Side-chain changes in a minibinder for bacterial aspartate 1-decarboxylase

The target is bacterial aspartate 1-decarboxylase: MLVKALKAKIHRATVTDAELNYPGSVAIDTNLLKASGIRPYEEVLLANINNGERVETYVVPAPEGSGRIGILGAAARKFEPGDIVIIINFGYYSPEEMEKHKPVVVVADDKNGIAKTM

The starting binder: GYIKNMAAKEAAQLRDSALDALRAGAALKRKDPNNQRVKNARRMVVSVWRKFVDALEKSKNDPAKLLKKVRELAAELAKIEKIIAELQKELQ

In silico complex, binder last:
């Protein structure tokens, strides 16, 4: 039996663009992916602090150092540029793995850089 | 080289300015959600942002091309920043 638990979180990033006419995904600056350990195509839950909307999608990389947080596809209807988003990534762990588990939390700064890693 | 370093520096400056403009536009929208000039300014910032990301992707191996695009977009953004500053004064 596996337990679904927090693997990584990118906390309070700023949405830079939202484009309906693209395949559904979230484009995330590679610097944030590296810092959090979230890999391309992994599933994330996006939580919009400004309006309370939530959506599950998958990650694609944006250019390193771009600062991009792009909401692509149908999810774009739930976000506006300038919204603050929490990006939540889950993993599946055995009960034994859960005893040793330590999630990674990356706090974004106002440039979508890394303010802090916990 | 020299051109690669300059392109990276100026791209980072444009990125930071565009993000500041996105945040400023969001704040203006919160003050006056139906202001058409605010709506237009926000749309213009997003357009610059999209062109910037496109330039990063298409010019990743051509620093001179990237630098040229970044400078064009910085000039566009500067005009939008003036509009945002005017709106900030009007909506204080």
């Amino acid at each position: 039996m596996l337990v679904k638990a927090l693997k990584a979180k990118i906390h309070r990033a700023t949405v830079t663009d939202a484009e309906l006419n693209y395949p559904g995904s979230v484009a995330i600056d590679t610097n944030l992916l590296k810092a959090s350990g979230i890999r391309p195509y992994e599933e994330v839950l996006l939580a919009n602090i400004n309006n309370g909307e939530r959506v599950e999608t998958y990650v694609v990389p944006a250019p390193e150092g771009s600062g991009r947080i792009g909401i692509l596809g149908a999810a774009a209807r739930k976000f506006e540029p300038g919204d603050i988003v929490i990006i939540i990534n889950f993993g599946y762990y055995s009960p034994e793995e859960m005893e040793k588990h330590k999630p990674v939390v990356v706090v974004a700064d106002d440039k979508n850089g890394i303010a802090k890693t916990m | 080289g020299y051109i690669k370093n300059m392109a990276a520096k100026e791209a980072a400056q444009l990125r930071d300015s565009a993000l500041d403009a996105l945040r400023a536009g969001a704040a203006l929208k919160r003050k006056d959600p139906n202001n058409q000039r605010v709506k237009n300014a926000r749309r213009m910032v997003v357009s610059v942002w999209r062109k910037f990301v496109d330039a990063l992707e298409k010019s990743k191996n051509d620093p001179a091309k990237l630098l040229k695009k970044v400078r064009e977009l910085a000039a566009e953004l500067a005009k939008i920043e003036k509009i945002i500053a005017e709106l900030q004064k009007e909506l204080q």

Every structure and binding effect described here is computed rather than measured.

The first trial makes K29F in the starting binder, our initial reference. K29, on helix 1, forms a salt bridge with target E80. Does the change make the binder less effective?

Result: Yes, it is predicted to be less effective. F29 finds no lasting partner, and binder R42 also loses its bridge to target E80. An uncharged ring probably cannot replace lysine beside this acid.

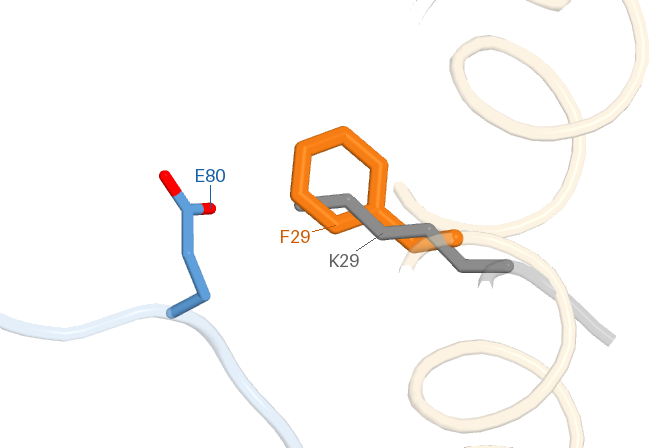
K29F beside target E80, with the old side chain gray, the new one orange and target residues blue. These views use one predicted model apiece and draw its polar contacts as dashes; the text follows the consensus of the predictions, so the two can differ.

Binder R50, on helix 2, forms a salt bridge with target E19. How would the binder fare with R50L?

Result: Likely far better than the reference, and R50L is carried forward. Leucine gives up the bridge and rests against target D17 and E19. The long, flexible arginine may cost more to hold in place than its charge repays.

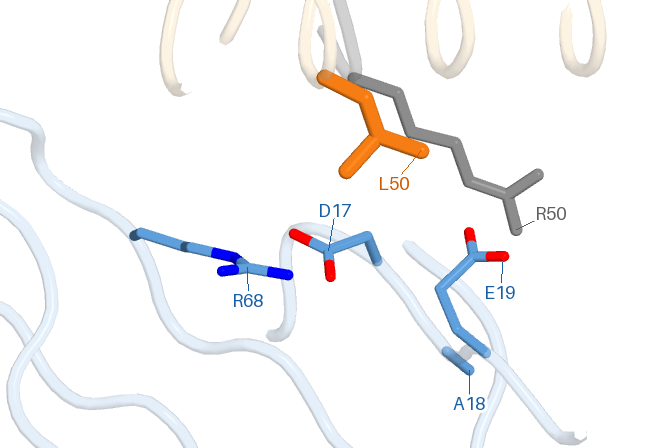
R50L with target D17, A18, E19 and R68.

On helix 1, binder R15 hydrogen-bonds to the backbone of target G65 and lies against S66. What does R15P do to complex formation?

Result: It is predicted to be strongly disfavoured. Proline only grazes those residues, and binder D20 loses its salt bridge to target K111. Proline cannot donate the hydrogen bond and may also distort the helix.

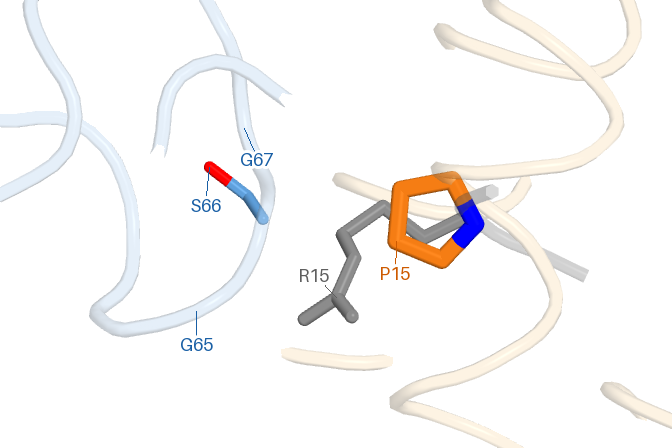
R15P with target G65, S66 and G67.

Binder V53, on helix 2, sits against target P63 and R68. Is V53D good or bad for binding?

Result: Very bad, by prediction. Aspartate keeps both neighbours and adds a salt bridge to R68, but binder W49 loses its hydrogen bond to target D17. Stripping water from a charged group here probably costs more than the bridge returns.

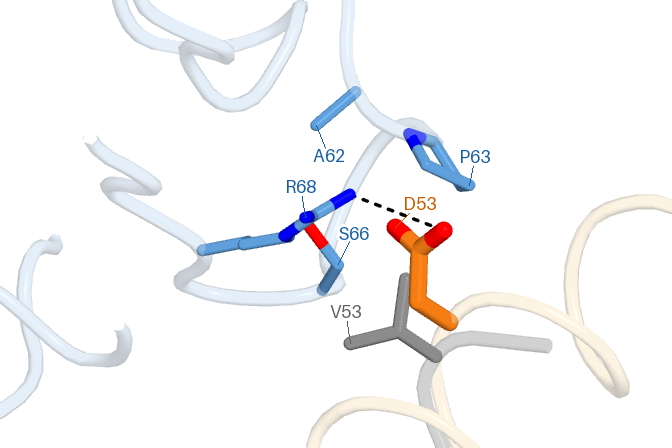
V53D with target A62, P63, S66 and R68.

Binder A26, on helix 1, touches target G82. Does A26K make the binder less effective?

Result: No, it is predicted to be about equally effective, and the reference stays. Lysine keeps that contact and bridges to target E80 and D83. Such surface charge pairs may gain little over contact with water.

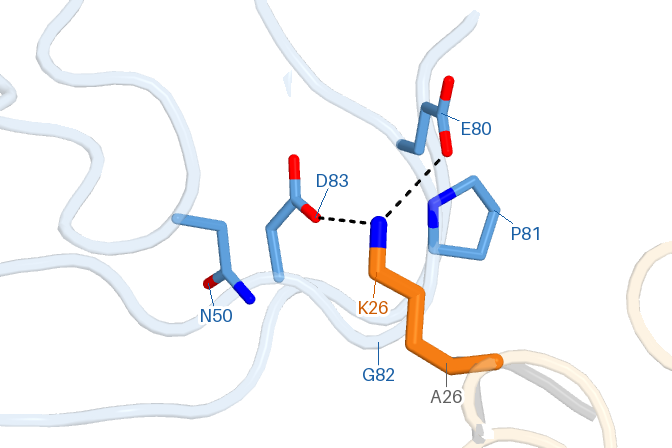
A26K with target E80, G82 and D83.

On helix 2, binder R42 bridges to target E80 and hydrogen-bonds to the backbone of P81, while binder L50 meets target D17 and E19. How would R42A+L50F fare?

Result: Likely far worse than the reference. A42 loses both links, while F50 keeps leucine's neighbours. The missing arginine, the bulky ring or both could be responsible.

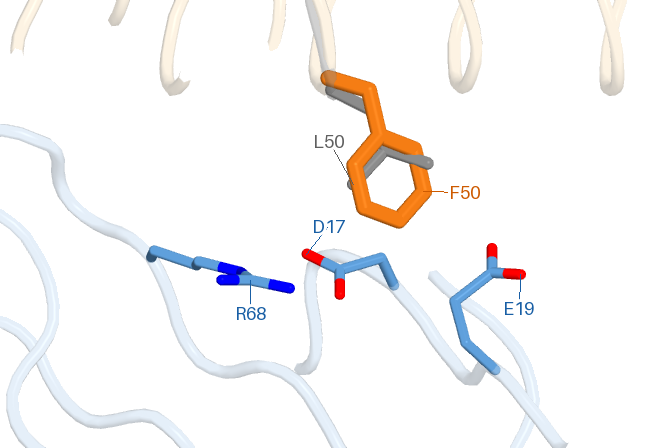
L50F with target D17, E19 and R68.

R15L replaces the binder arginine that meets the backbone of target G65 and rests on S66. What happens to complex formation?

Result: It is predicted to be strongly disfavoured. Leucine lies against target S66 and G67 without the hydrogen bond, and binder D20 again loses its bridge to target K111. Since leucine suits helices, both changes at position 15 suggest that arginine's polar reach matters.

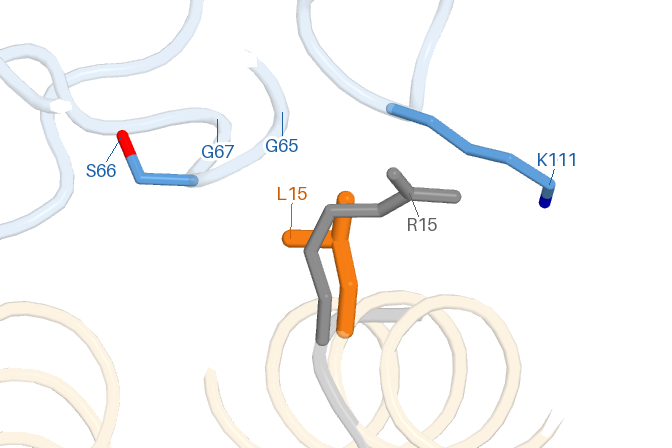
R15L with target G65, S66, G67 and K111.

Binder Q13, on helix 1, has no lasting contact with the target. Is Q13E good or bad for binding?

Result: Neither, by prediction, and it is not kept. Glutamate also stays clear of the target, which probably explains why the added charge matters little.

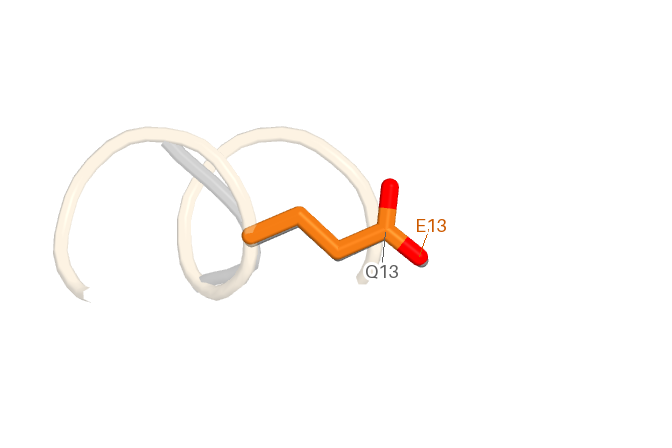
Q13E, with no target residue close enough to draw.

Binder L50 touches target D17 and E19, and E57, further along helix 2, touches target P63. Does L50N+E57F make the binder less effective?

Result: Yes, predicted binding is weaker. N50 only brushes target D17, F57 has no stable partner, and binder V53 and L56 lose touch with target P63. Looser packing along helix 2 is a plausible cause, though neither change is tested alone.

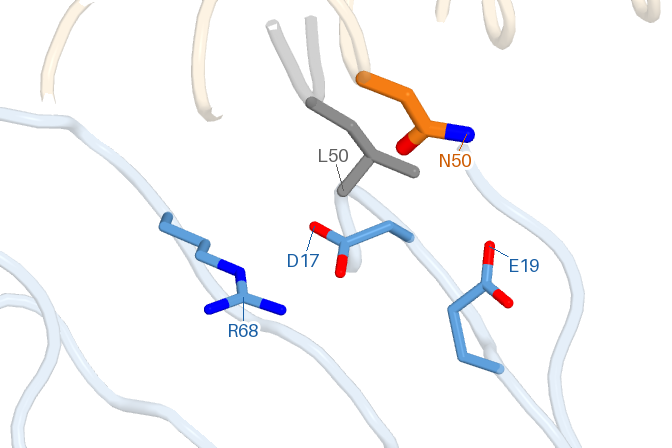
L50N with target D17, E19 and R68.

Binder L19, on helix 1, leans on target K111. How would the binder fare with L19E?

Result: Likely far worse than the reference. Glutamate keeps that contact and hydrogen-bonds to target N112, but binder W49 loses its hold on target D17. The position seems to prefer a nonpolar side chain, even beside a lysine.

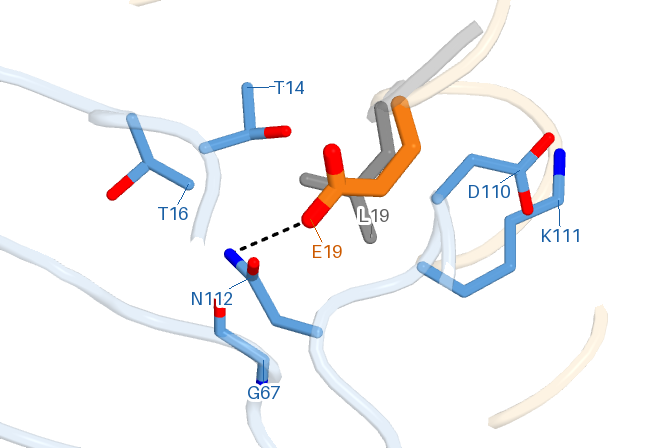
L19E with target T14, T16, D110, K111 and N112.

Binder L22, on helix 1, rests against target T16. What does L22Y do to complex formation?

Result: It is predicted to be strongly disfavoured. The binder cannot be placed reliably on the target, so there are no contacts to interpret. Tyrosine may simply be too large here.

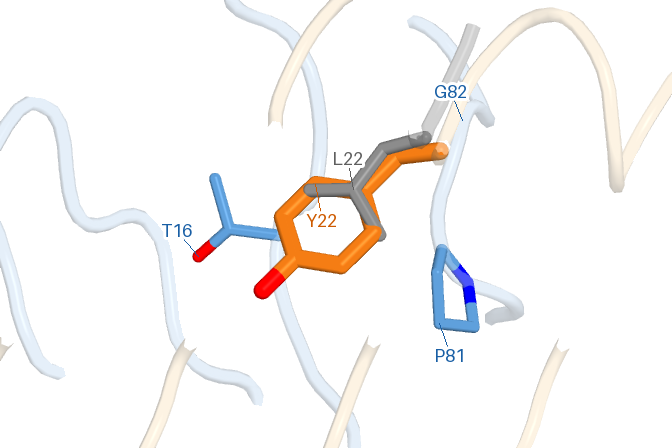
L22Y with target T16, P81 and G82.

L19I swaps the binder leucine touching target K111 for its isomer. Is that good or bad for binding?

Result: Good, by prediction, and L19I joins R50L in the reference. Isoleucine reaches target T14, T16 and G67 as well as K111. Branching closer to the backbone appears to fit this surface better while keeping the position nonpolar.

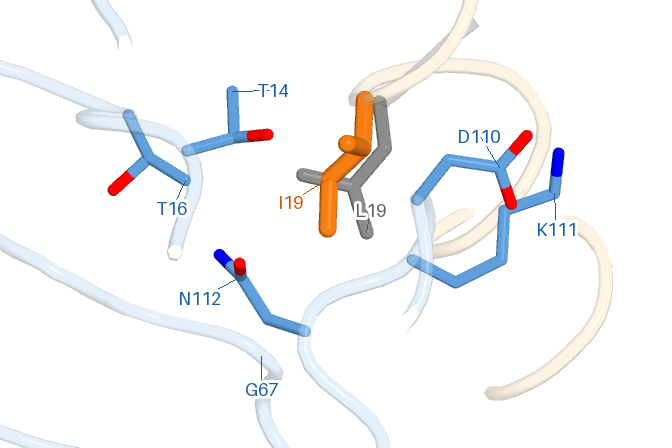
L19I with target T14, T16, G67 and K111.

Binder I19 now touches target T14, T16, G67 and K111, while binder V53 meets target R68. Does I19L+V53A make the binder less effective?

Result: Yes, predicted binding is much weaker. L19 retains only T14 and K111, A53 scarcely reaches target P63 and R68, and binder R15 loses its hydrogen bond to target G65. Undoing L19I probably explains part of the drop, and the smaller alanine may add to it.

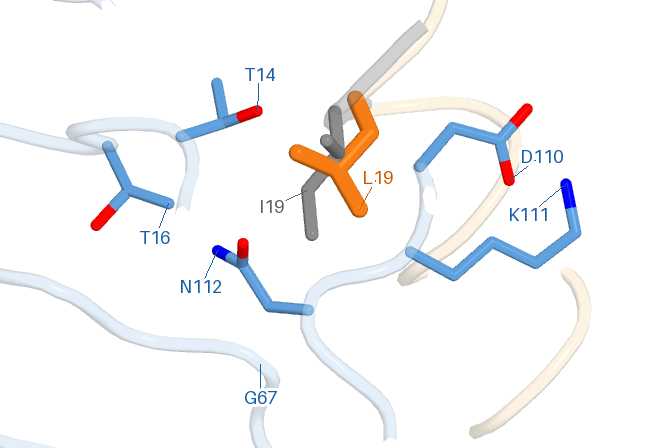
I19L with target T14, T16, G67 and K111.

Binder L22 touches target T16. Binder W49, on helix 2, hydrogen-bonds to target T16 and D17 and also lies against G67 and R68. How would L22I+W49H fare?

Result: Likely better than the reference, and both changes are carried forward. I22 touches target T16 and P81. H49 stays against target T16 and R68, trading the old hydrogen bonds for one to the backbone of S66, and binder F52 also meets S66. The smaller ring and shifted branch may let both helices settle more snugly, but the credit cannot be divided.

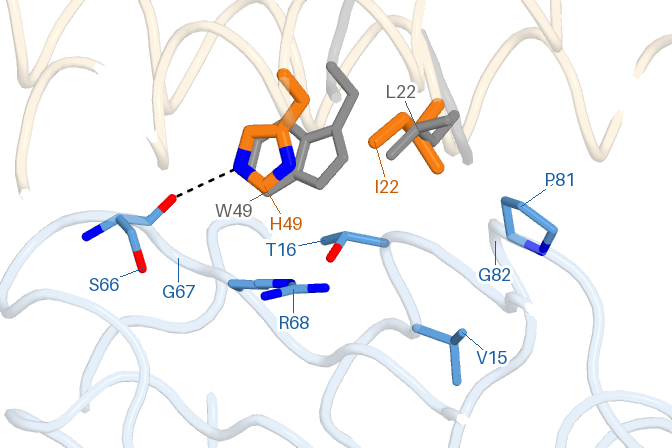
L22I+W49H with target T16, S66, R68 and P81.

R42N replaces the binder arginine linked to target E80 and the backbone of P81. What happens to complex formation?

Result: It is predicted to be essentially unaffected, and the reference stays. N42 loses both links, so they appear dispensable here. That casts suspicion on L50F in R42A+L50F, although both the replacement and the reference differ.

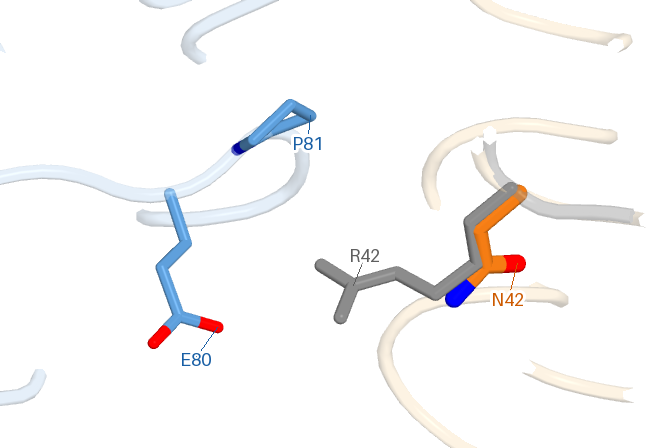
R42N with target E80 and P81.

Binder V46, on helix 2, contacts target D17 and P81. Is V46L good or bad for binding?

Result: Neither, by prediction, and it is not kept. Leucine holds on to P81 but loses D17, suggesting that either nonpolar side chain is adequate.

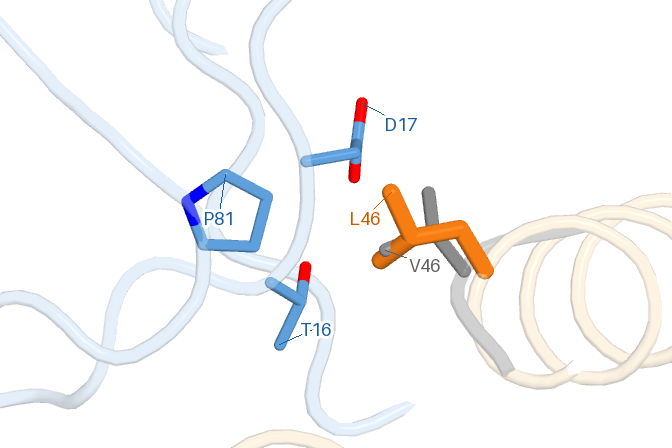
V46L with target T16, D17 and P81.

Binder L50 now lies against target D17 and R68. Does L50S make the binder less effective?

Result: No, predicted binding is about the same, and the reference stays. Serine makes no lasting contact, so the gain from R50L may owe more to removing arginine than to leucine's packing. The position could also matter less now that nearby W49 has become histidine.

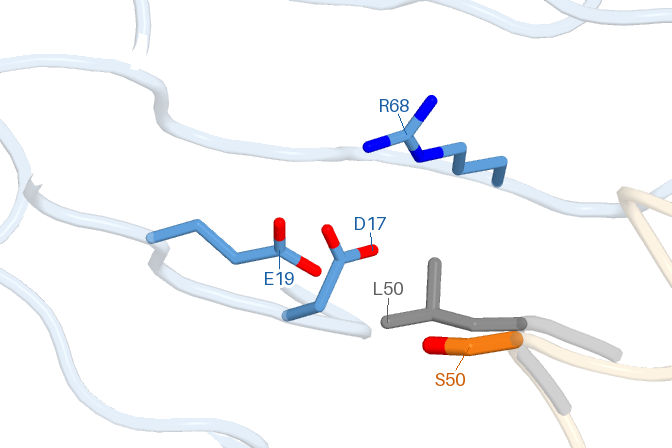
L50S with target D17, E19 and R68.

The best design of the series carries L19I+L22I+W49H+R50L and is predicted to bind far better than the start, with a confidently modelled interface: GYIKNMAAKEAAQLRDSAIDAIRAGAALKRKDPNNQRVKNARRMVVSVHLKFVDALEKSKNDPAKLLKKVRELAAELAKIEKIIAELQKELQ

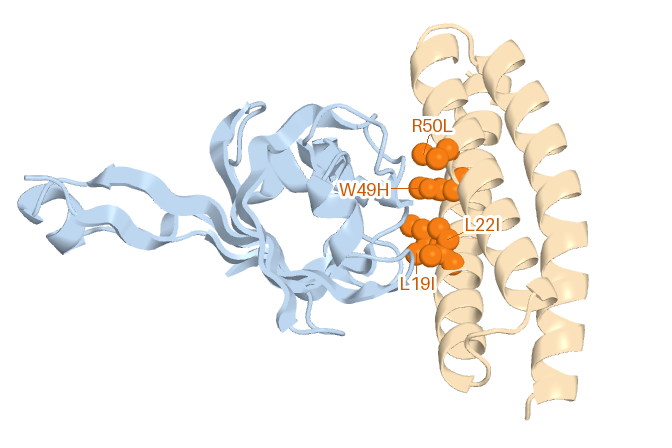
The final complex, with the target pale blue, the binder pale orange and side chains that differ from the start as orange spheres.

For this target, the predictions favour compact, branched nonpolar side chains at the centre of the interface: binder I19 and I22 around target T16, and binder V53 against target P63 and R68. They favour histidine at 49, reaching the backbone of target S66, although H49 and I22 are supported only as a pair. Helix 1 does best with K29 beside target E80 and R15 along the target's G65 to G67 loop. R15 lacks its G65 hydrogen bond in the final model, so that bond alone may not explain its value.

The predictions argue against acids at binder positions 19 and 53, proline or leucine at 15, tyrosine at 22, phenylalanine at 29 and arginine at 50. Leucine and serine serve about equally at 50 in the final design, and positions 13, 26, 42 and 46 tolerate the single changes tried. Overall, they favour side chains that fit the surface over extra salt bridges.